Side-chain substitutions in a nanobody directed at a VRR-NUC domain-containing protein

The target is a VRR-NUC domain-containing protein from Bacillota, possibly one domain of it: MREKDIQNEIRLALNPYAVVFRINVGTFMSETGQFVSTGVPRGFSDLFGVRKSDGKAFFIEVKNEKGRTSKYQDNFLEQMRKNNAIVGVARSGEEAVRIIKEGI

The starting nanobody, numbered sequentially along the chain, is: QVQLQESGGGLVQPGGSLRLSCAASGSKYIILIMGWYRQPPGKQREWVATISIFGDTEYADSVKGRFAISRDNAKNTVYLQMNDLKPEDTAVYYCNALDLAGLSWGQGTQVTVSS

Modelled complex:
């Protein structure tokens, strides 16, 4: 299964429990018409958002069966965990739901 | 630590409109997510709308088509345009913001829709 397909499976599975966004690096126009760089750090996770029940942040790196996280991705997730976010690596919708529901 | 200040609440008739604002200050990091939650009288806080730094938005079903969230990333300010207001929209509205250091909440602004 392609990683993109797994991302879509995960987004659908998380919808009852979380507000889910995908990373989008680049520039965008502000409300006032100014272009603003996102400036996200290296290793930023594929999916991020908030758990609906309490607003707690999450970051989920998506991998297919054979995919492995890079050191940059591992460092990012570790920093977010230290800052009280729910973090994890998910390879299926069921795994992602577990990460969100069990995250403290 | 990020400080959040809501404004724009008040009393409005059913069918009316209000625009809430929430300015973030003191953040050392880029603010990734801003959102609005509300606590109706005697009920638990509930999610209303969320916007990412990339401009992607999500809304609770109860407000879709009536509320619009937007943000000005240069000012670290999030807005909630509330149209076609109903008595069930009465609540204290809270903004929140997530940066790389964690989640912060505002103190809230009262919205009252009185028939």
């Amino acid at each position: 299964m392609r990683e993109k397909d797994i991302q879509n499976e995960i987004r659908l599975a998380l919808n009852p429990y979380a507000v889910v966004f995908r990373i989008n690096v680049g520039t965008f126009m502000s409300e006032t018409g100014q272009f603003v760089s996102t400036g996200v750090p290296r290793g930023f996770s594929d999916l991020f958002g908030v758990r609906k029940s309490d607003g707690k942040a999450f970051f989920i790196e998506v991998k297919n069966e054979k995919g492995r996280t890079s050191k940059y991705q591992d460092n990012f997730l570790e920093q977010m965990r230290k800052n009280n976010a729910i973090v994890g690596v998910a390879r299926s919708g069921e795994e992602a739901v577990r990460i969100i529901k069990e995250g403290i | 630590q990020v400080q959040l200040q809501e404004s724009g609440g008040g009393l409005v008739q059913p069918g009316g409109s209000l625009r809430l604002s929430c300015a973030a200050s003191g953040s050392k990091y880029i603010i990734l997510i801003m959102g609005w939650y509300r606590q109706p009288p005697g009920k638990q806080r509930e999610w209303v709308a969320t916007i990412s730094i990339f401009g992607d938005t999500e809304y609770a079903d109860s407000v879709k088509g009536r509320f619009a969230i937007s943000r000005d990333n240069a000012k670290n300010t999030v807005y909630l345009q509330m149209n076609d207001l109903k008595p069930e929209d009465t609540a204290v509205y809270y903004c929140n913001a997530l940066d790389l250091a964690g989640l912060s909440w505002g103190q809230g602004t009262q919205v009252t829709v009185s028939s």

Every structure and outcome described here is a prediction, and none rests on a binding measurement.

The first variant changes isoleucine 33 to asparagine in the nanobody's CDR1, and the modelled interface deteriorates sharply. Ile33 rests against Phe21, Phe48, Gly49 and Val50, a nonpolar patch on the target's strands. With asparagine, no reliable binding arrangement emerges. An amide buried there would probably give up its hydrogen bonds to water without finding replacements. The starting design remains the incumbent, the best design so far.

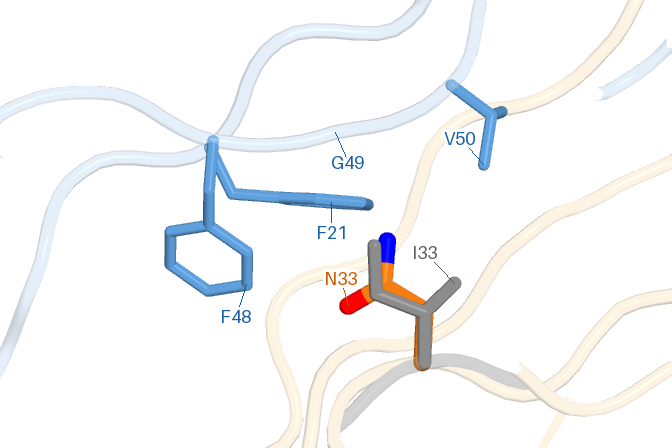
Isoleucine 33 to asparagine, laid onto the earlier pose near target Phe21, Phe48, Gly49 and Val50, with the old side chain gray, the new one orange and target residues blue. Throughout, dashed lines are the polar contacts of just the one model drawn; the text follows the consensus of the predictions, so the two can differ.

Changing leucine 100 to proline in CDR3 is predicted to weaken binding. The leucine lies against target Pro41 and Met80, while its backbone forms a hydrogen bond to target Asn83. The proline variant cannot be placed with confidence. Proline has less reach, lacks a backbone NH and restricts the loop's shape, and any of these could be responsible.

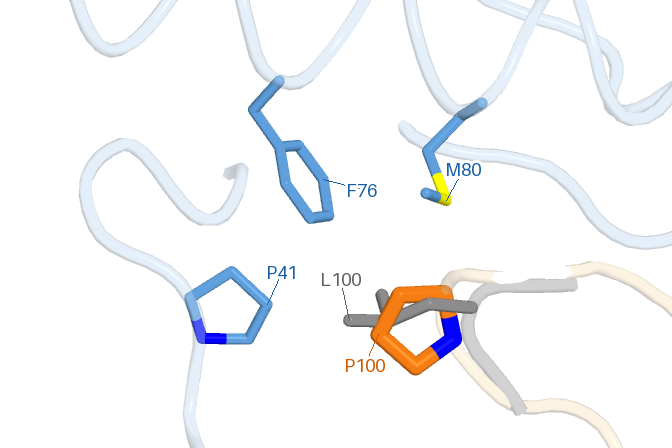
Leucine 100 to proline, with target Pro41, Phe76 and Met80.

A variant combining isoleucine 30 to proline in CDR1 with phenylalanine 54 to glutamine in CDR2 is far superior by the score. Ile30 touches target Gly39, whereas the proline only grazes Thr38. Phe54 lies against target Ile23, Asn24, Thr38 and Phe48; the glutamine keeps the Ile23 contact and forms hydrogen bonds to the backbone of Arg22 and Asn24. An amide plausibly suits this loop because it can pair with main-chain groups that a phenyl ring merely covers.

Elsewhere, the nanobody's Tyr37 gains a hydrogen bond to the backbone of target Arg51 and its Leu100 reaches Phe76, although its Ile53 leaves Phe28. The credit cannot be divided between the substitutions, and both pass into the new incumbent.

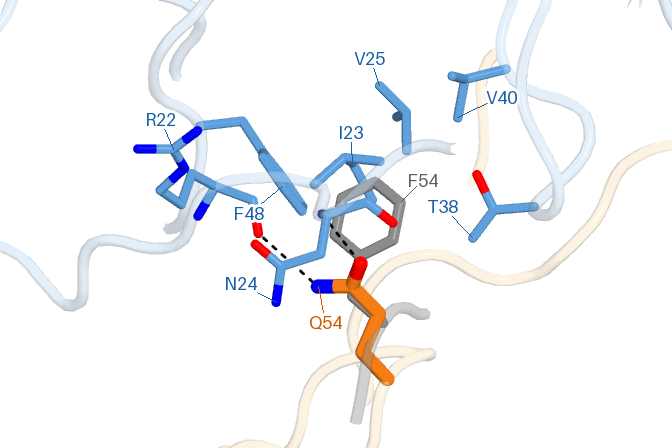
Phenylalanine 54 to glutamine, with target Arg22, Ile23, Asn24, Thr38 and Phe48.

With glycine 102 to aspartate in CDR3, the modelled interaction gets weaker. The glycine just brushes target Asn83. The aspartate finds no lasting partner, and the nearby Leu100 of the nanobody loses target Met80. This suggests that a side chain here disturbs the loop while contributing nothing of its own.

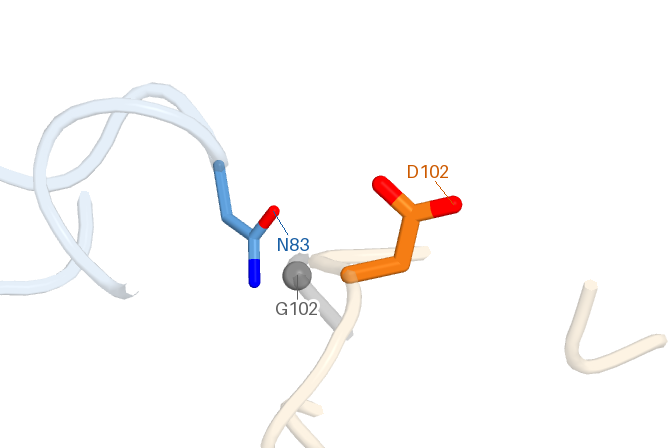
Glycine 102 to aspartate, with target Asn83.

Pairing leucine 100 to isoleucine with glycine 102 to threonine is computed to be unfavorable. The isoleucine keeps target Pro41 and Phe76 but trades Met80 for Phe44, and the backbone hydrogen bond to Asn83 passes from nanobody residue 100 to Ala101. The threonine makes no stable contact, and the nanobody's Leu32 loses target Phe59. CDR3 seems to settle differently, though this variant alone cannot show which substitution is the cause.

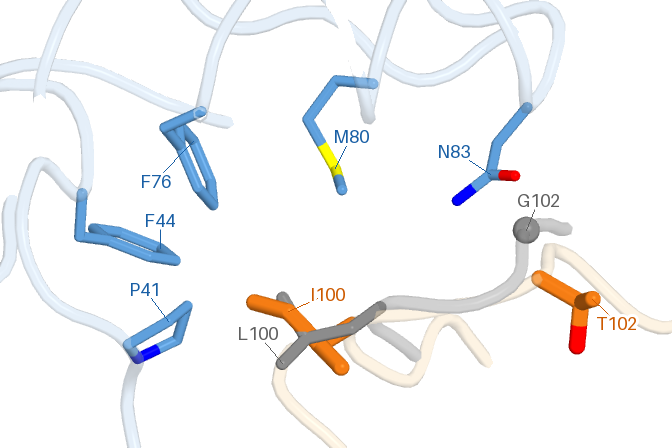
Leucine 100 to isoleucine and glycine 102 to threonine, with target Pro41, Phe44, Phe76, Met80 and Asn83.

Shortening leucine 100 to alanine makes the modelled interaction much weaker. Leucine spans the target's loop residue Pro41 and its helical residues Phe76 and Met80, whereas alanine only skims Met80 and Asn83. The hydrogen bonds to Asn83 and from nanobody Tyr37 to target Arg51 both disappear, while nanobody Leu32 picks up Phe48. A methyl group is apparently too small to fill this hydrophobic site and hold the loop in place.

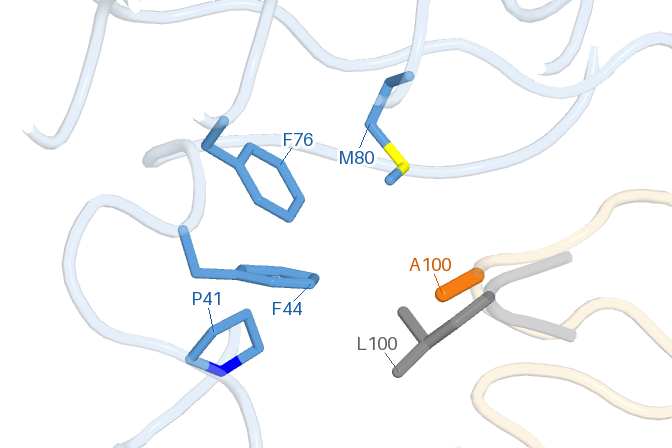
Leucine 100 to alanine, with target Pro41, Phe44, Phe76 and Met80.

Serine 52 to alanine, in CDR2, leaves the modelled interface essentially unchanged. Both residues sit against target Phe21, so the serine hydroxyl appears dispensable. With nothing gained, the incumbent keeps its serine.

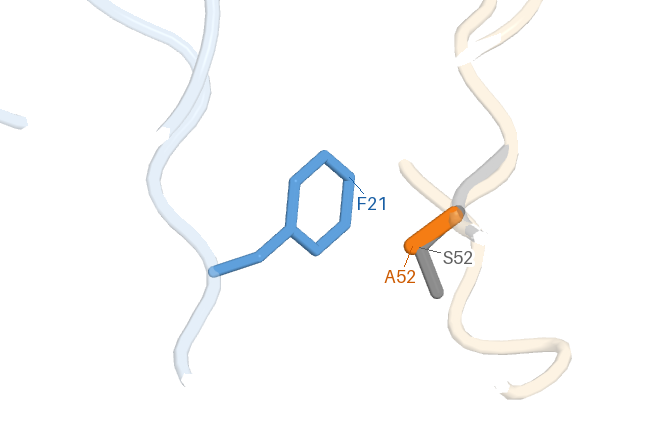
Serine 52 to alanine, with target Phe21.

Threonine 50 to asparagine, also in CDR2, is about level by the score. Asparagine meets target Val19 and Phe21 just as threonine does. Around it, the nanobody's Pro30 gains target Gly39 and its Tyr37 gains both contact and a backbone hydrogen bond with Lys52, while its Gln54 loses the bond to Arg22. These shifts may offset one another, and the substitution is not kept.

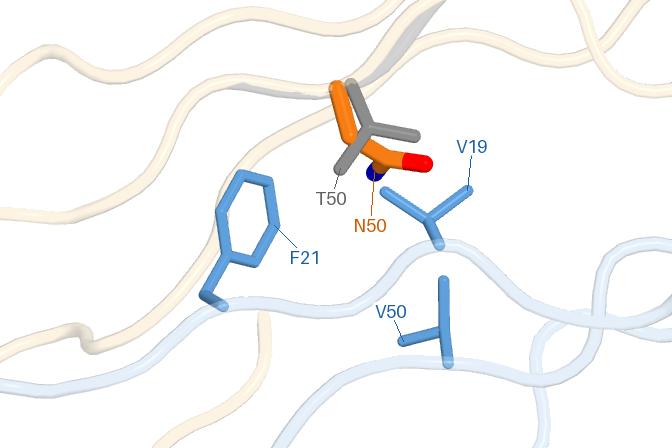
Threonine 50 to asparagine, with target Val19, Phe21 and Val50.

On its own, leucine 100 to isoleucine is computed to be neutral. The isoleucine gives up target Phe76 but preserves Pro41, Met80 and the backbone bond to Asn83, so an aliphatic residue of equal size seems adequate. This points to the threonine at nanobody position 102, alone or in combination, as the liability in the earlier pair. The incumbent retains leucine.

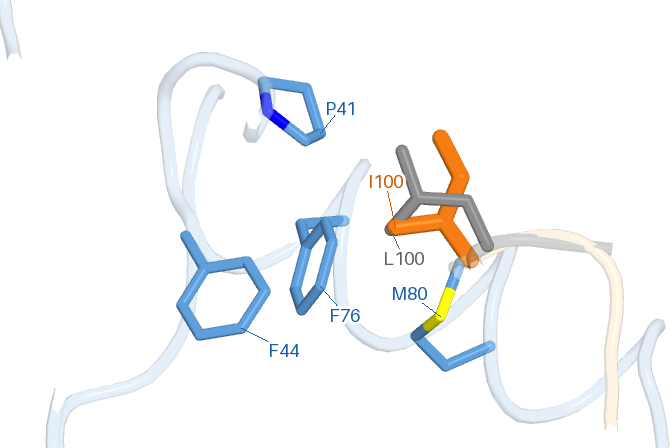
Leucine 100 to isoleucine, with target Pro41, Phe44, Phe76 and Met80.

When threonine 50 to isoleucine accompanies leucine 100 to phenylalanine, the modelled interface deteriorates greatly. The isoleucine adds target Val50 to Val19 and Phe21. The phenylalanine exchanges Pro41 for Phe44 while keeping Phe76, Met80 and the bond to Asn83. Nanobody Tyr37, however, loses its hydrogen bond to target Arg51. The extra bulk may keep the surfaces from seating properly, but the contacts do not fully explain so large a loss, and neither substitution can be singled out.

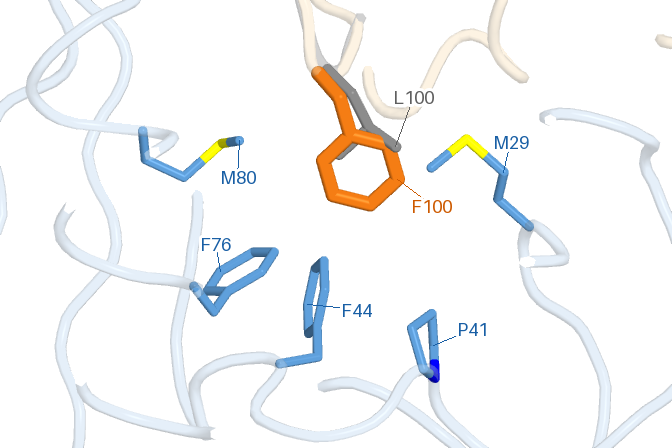
Leucine 100 to phenylalanine, with target Pro41, Phe44, Phe76 and Met80.

Glycine 102 to glutamate is inferior by the score. The light touch on target Asn83 goes, and the longer acid finds no consistent partner either. Since the variant with uncharged threonine also falls behind, charge is unlikely to be the whole explanation. CDR3 may need the small size or backbone freedom of glycine.

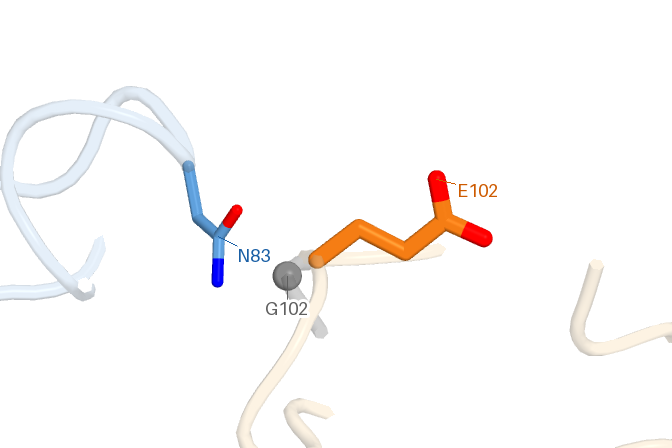
Glycine 102 to glutamate, with target Asn83.

Replacing asparagine 96 with serine in CDR3 has no appreciable effect on predicted binding. Asparagine makes only marginal contact with target Gly55 and serine makes none that persists, so little seems to be at stake. The incumbent stands.

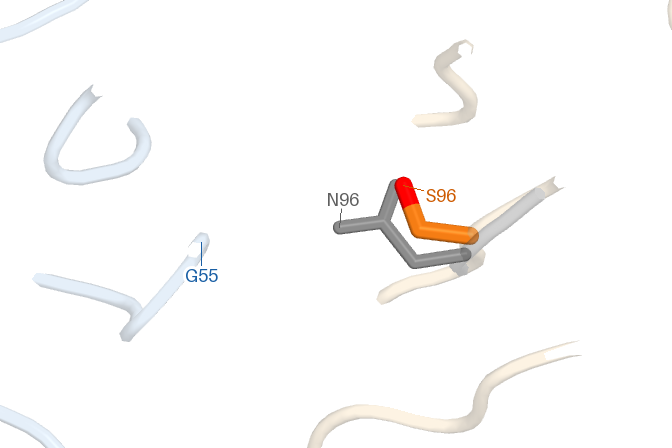
Asparagine 96 to serine, with target Gly55.

Two CDR1 substitutions, proline 30 to leucine and leucine 32 to lysine, are together computed to be highly unfavorable. In the incumbent, Pro30 is peripheral, near target Thr38, while Leu32 nestles against Phe44 and Phe59. The variant yields no trustworthy model of the complex. Burying a charged amine among these rings is a likely cost, although the loss of proline could also contribute.

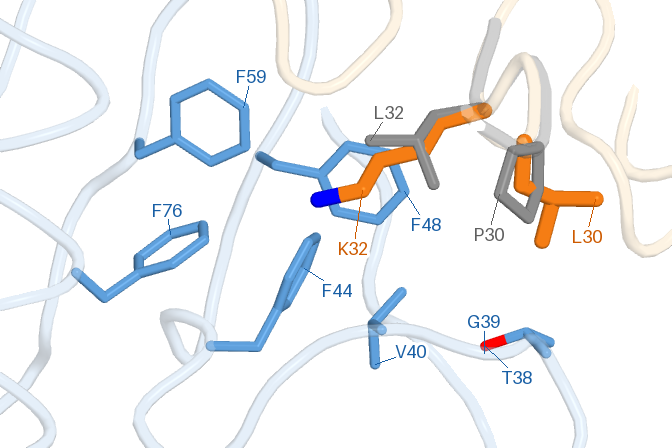
Proline 30 to leucine and leucine 32 to lysine, laid onto the earlier pose near target Thr38, Gly39, Phe44 and Phe59.

Serine 52 to arginine is predicted to weaken binding severely. Serine fits against target Phe21, but with arginine the nanobody's position becomes uncertain. Given that alanine is tolerated, the trouble is probably the size or charge of arginine in a tight space, rather than the missing hydroxyl.

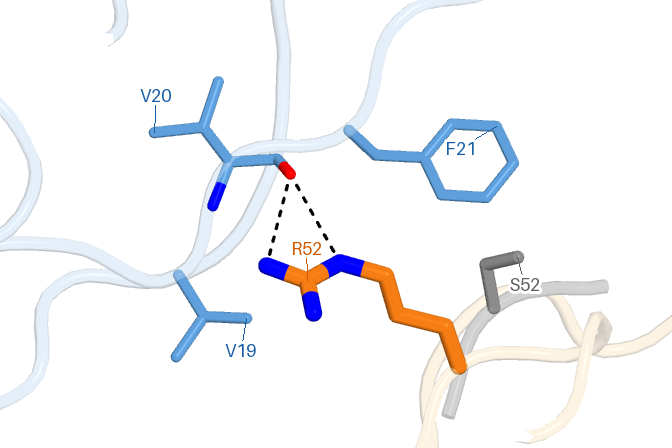
Serine 52 to arginine, with target Val19, Val20 and Phe21.

With isoleucine 33 to leucine, the modelled interface improves. Leucine keeps target Phe21, Phe48 and Gly49 and lets go of Val50. The nanobody's Leu32 also loses target Phe59, and its Thr50 loses Val19, so the contacts themselves do not explain the gain. Leucine preserves the hydrophobic character that asparagine lacks, and its branch, farther from the backbone, may fit the patch more comfortably. This variant becomes the incumbent.

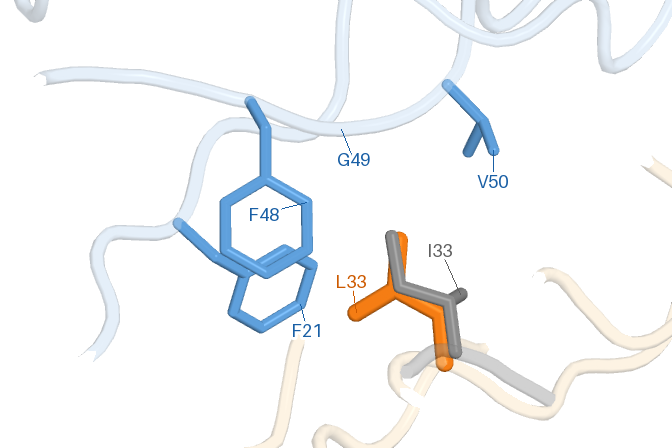
Isoleucine 33 to leucine, with target Phe21, Phe48, Gly49 and Val50.

Leucine 33 to methionine, made together with glutamine 54 to aspartate, gives a weaker modelled interaction. Methionine holds target Phe21 and Gly49 but swaps Phe48 for Val50, and the contacts of nanobody Leu32 with Phe59 and Thr50 with Val19 return. Aspartate only brushes target Arg22, Ile23 and Asn24, and glutamine's hydrogen bonds are gone. Being shorter and unable to donate a side-chain hydrogen bond, aspartate is a plausible cause, but methionine may share responsibility.

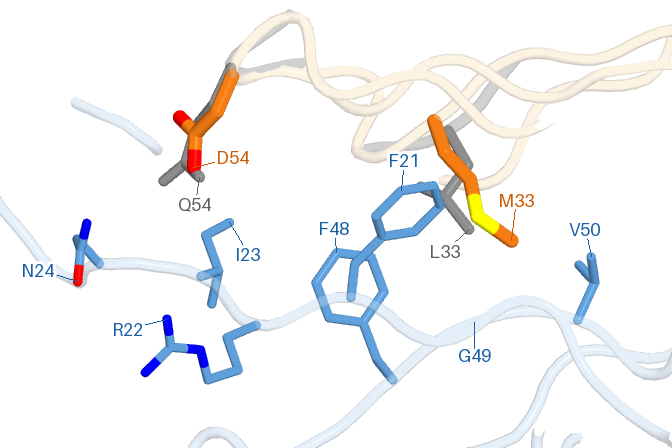
Leucine 33 to methionine and glutamine 54 to aspartate, with target Phe21, Arg22, Ile23, Asn24, Phe48 and Val50.

Glutamate 58 to arginine, in CDR2, is far inferior by the score. The glutamate lies across target Val19 and Phe21, and its replacement leaves no dependable placement for the nanobody. No salt bridge is evident for the glutamate, so its contacts do not settle whether the added length or the reversed charge is to blame.

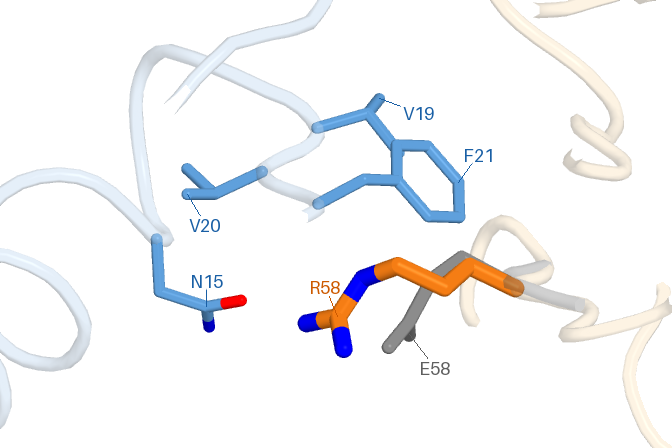
Glutamate 58 to arginine, laid onto the earlier pose near target Asn15, Val19, Val20 and Phe21.

Trimming leucine 103 to valine in CDR3 is predicted to strengthen binding. Leucine touches target Gly55, whereas valine meets Ala57. In addition, the nanobody's Tyr37 now rests against target Lys52 and its Leu98 reaches Phe48. The smaller side chain may let its neighbors settle closer to the target, and the substitution is carried forward.

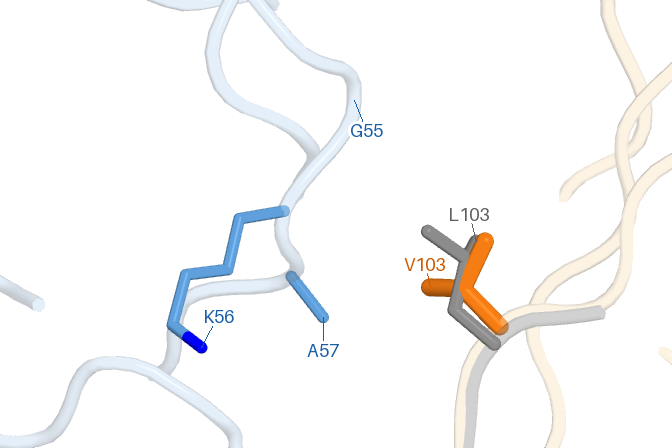
Leucine 103 to valine, with target Gly55, Lys56 and Ala57.

That variant is the best overall. It carries isoleucine 30 to proline, isoleucine 33 to leucine, phenylalanine 54 to glutamine and leucine 103 to valine, has a confidently modelled interface, and is far superior to the starting design by the score.

Its sequence is: QVQLQESGGGLVQPGGSLRLSCAASGSKYPILLMGWYRQPPGKQREWVATISIQGDTEYADSVKGRFAISRDNAKNTVYLQMNDLKPEDTAVYYCNALDLAGVSWGQGTQVTVSS

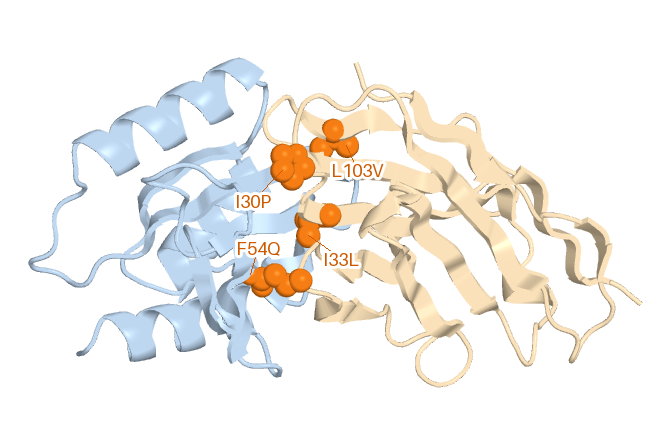
The final complex, with the target pale blue, the nanobody pale orange and the side chains that differ from the start as orange spheres.

Against this target, the predictions favor medium-sized aliphatic side chains on its nonpolar patches. The nanobody's Leu33 covers target Phe21, Phe48 and Gly49, with Leu32 beside it on Phe44 and Phe48, and Leu98 and the compact Val103 meeting Ala57. Nanobody position 100 is best served by leucine or isoleucine, reaching target Pro41 and Met80 with its backbone bonded to Asn83, and position 102 by glycine.

Around target Phe21, the predictions favor a small residue at nanobody position 52, threonine or asparagine at 50, and glutamate over arginine at 58. The preferred design also pairs with the target's backbone, through Gln54 at Arg22 and Asn24 and through framework Tyr37 at Arg51, although the benefit of Gln54 is seen only together with Pro30.

The substitutions the predictions disfavor are asparagine at nanobody position 33, arginine at 52 or 58, alanine or proline at 100, and acidic residues at 102. Lysine at 32, aspartate at 54, threonine at 102 and added bulk at 50 and 100 also warrant caution, with less certainty because each appears only in a pair.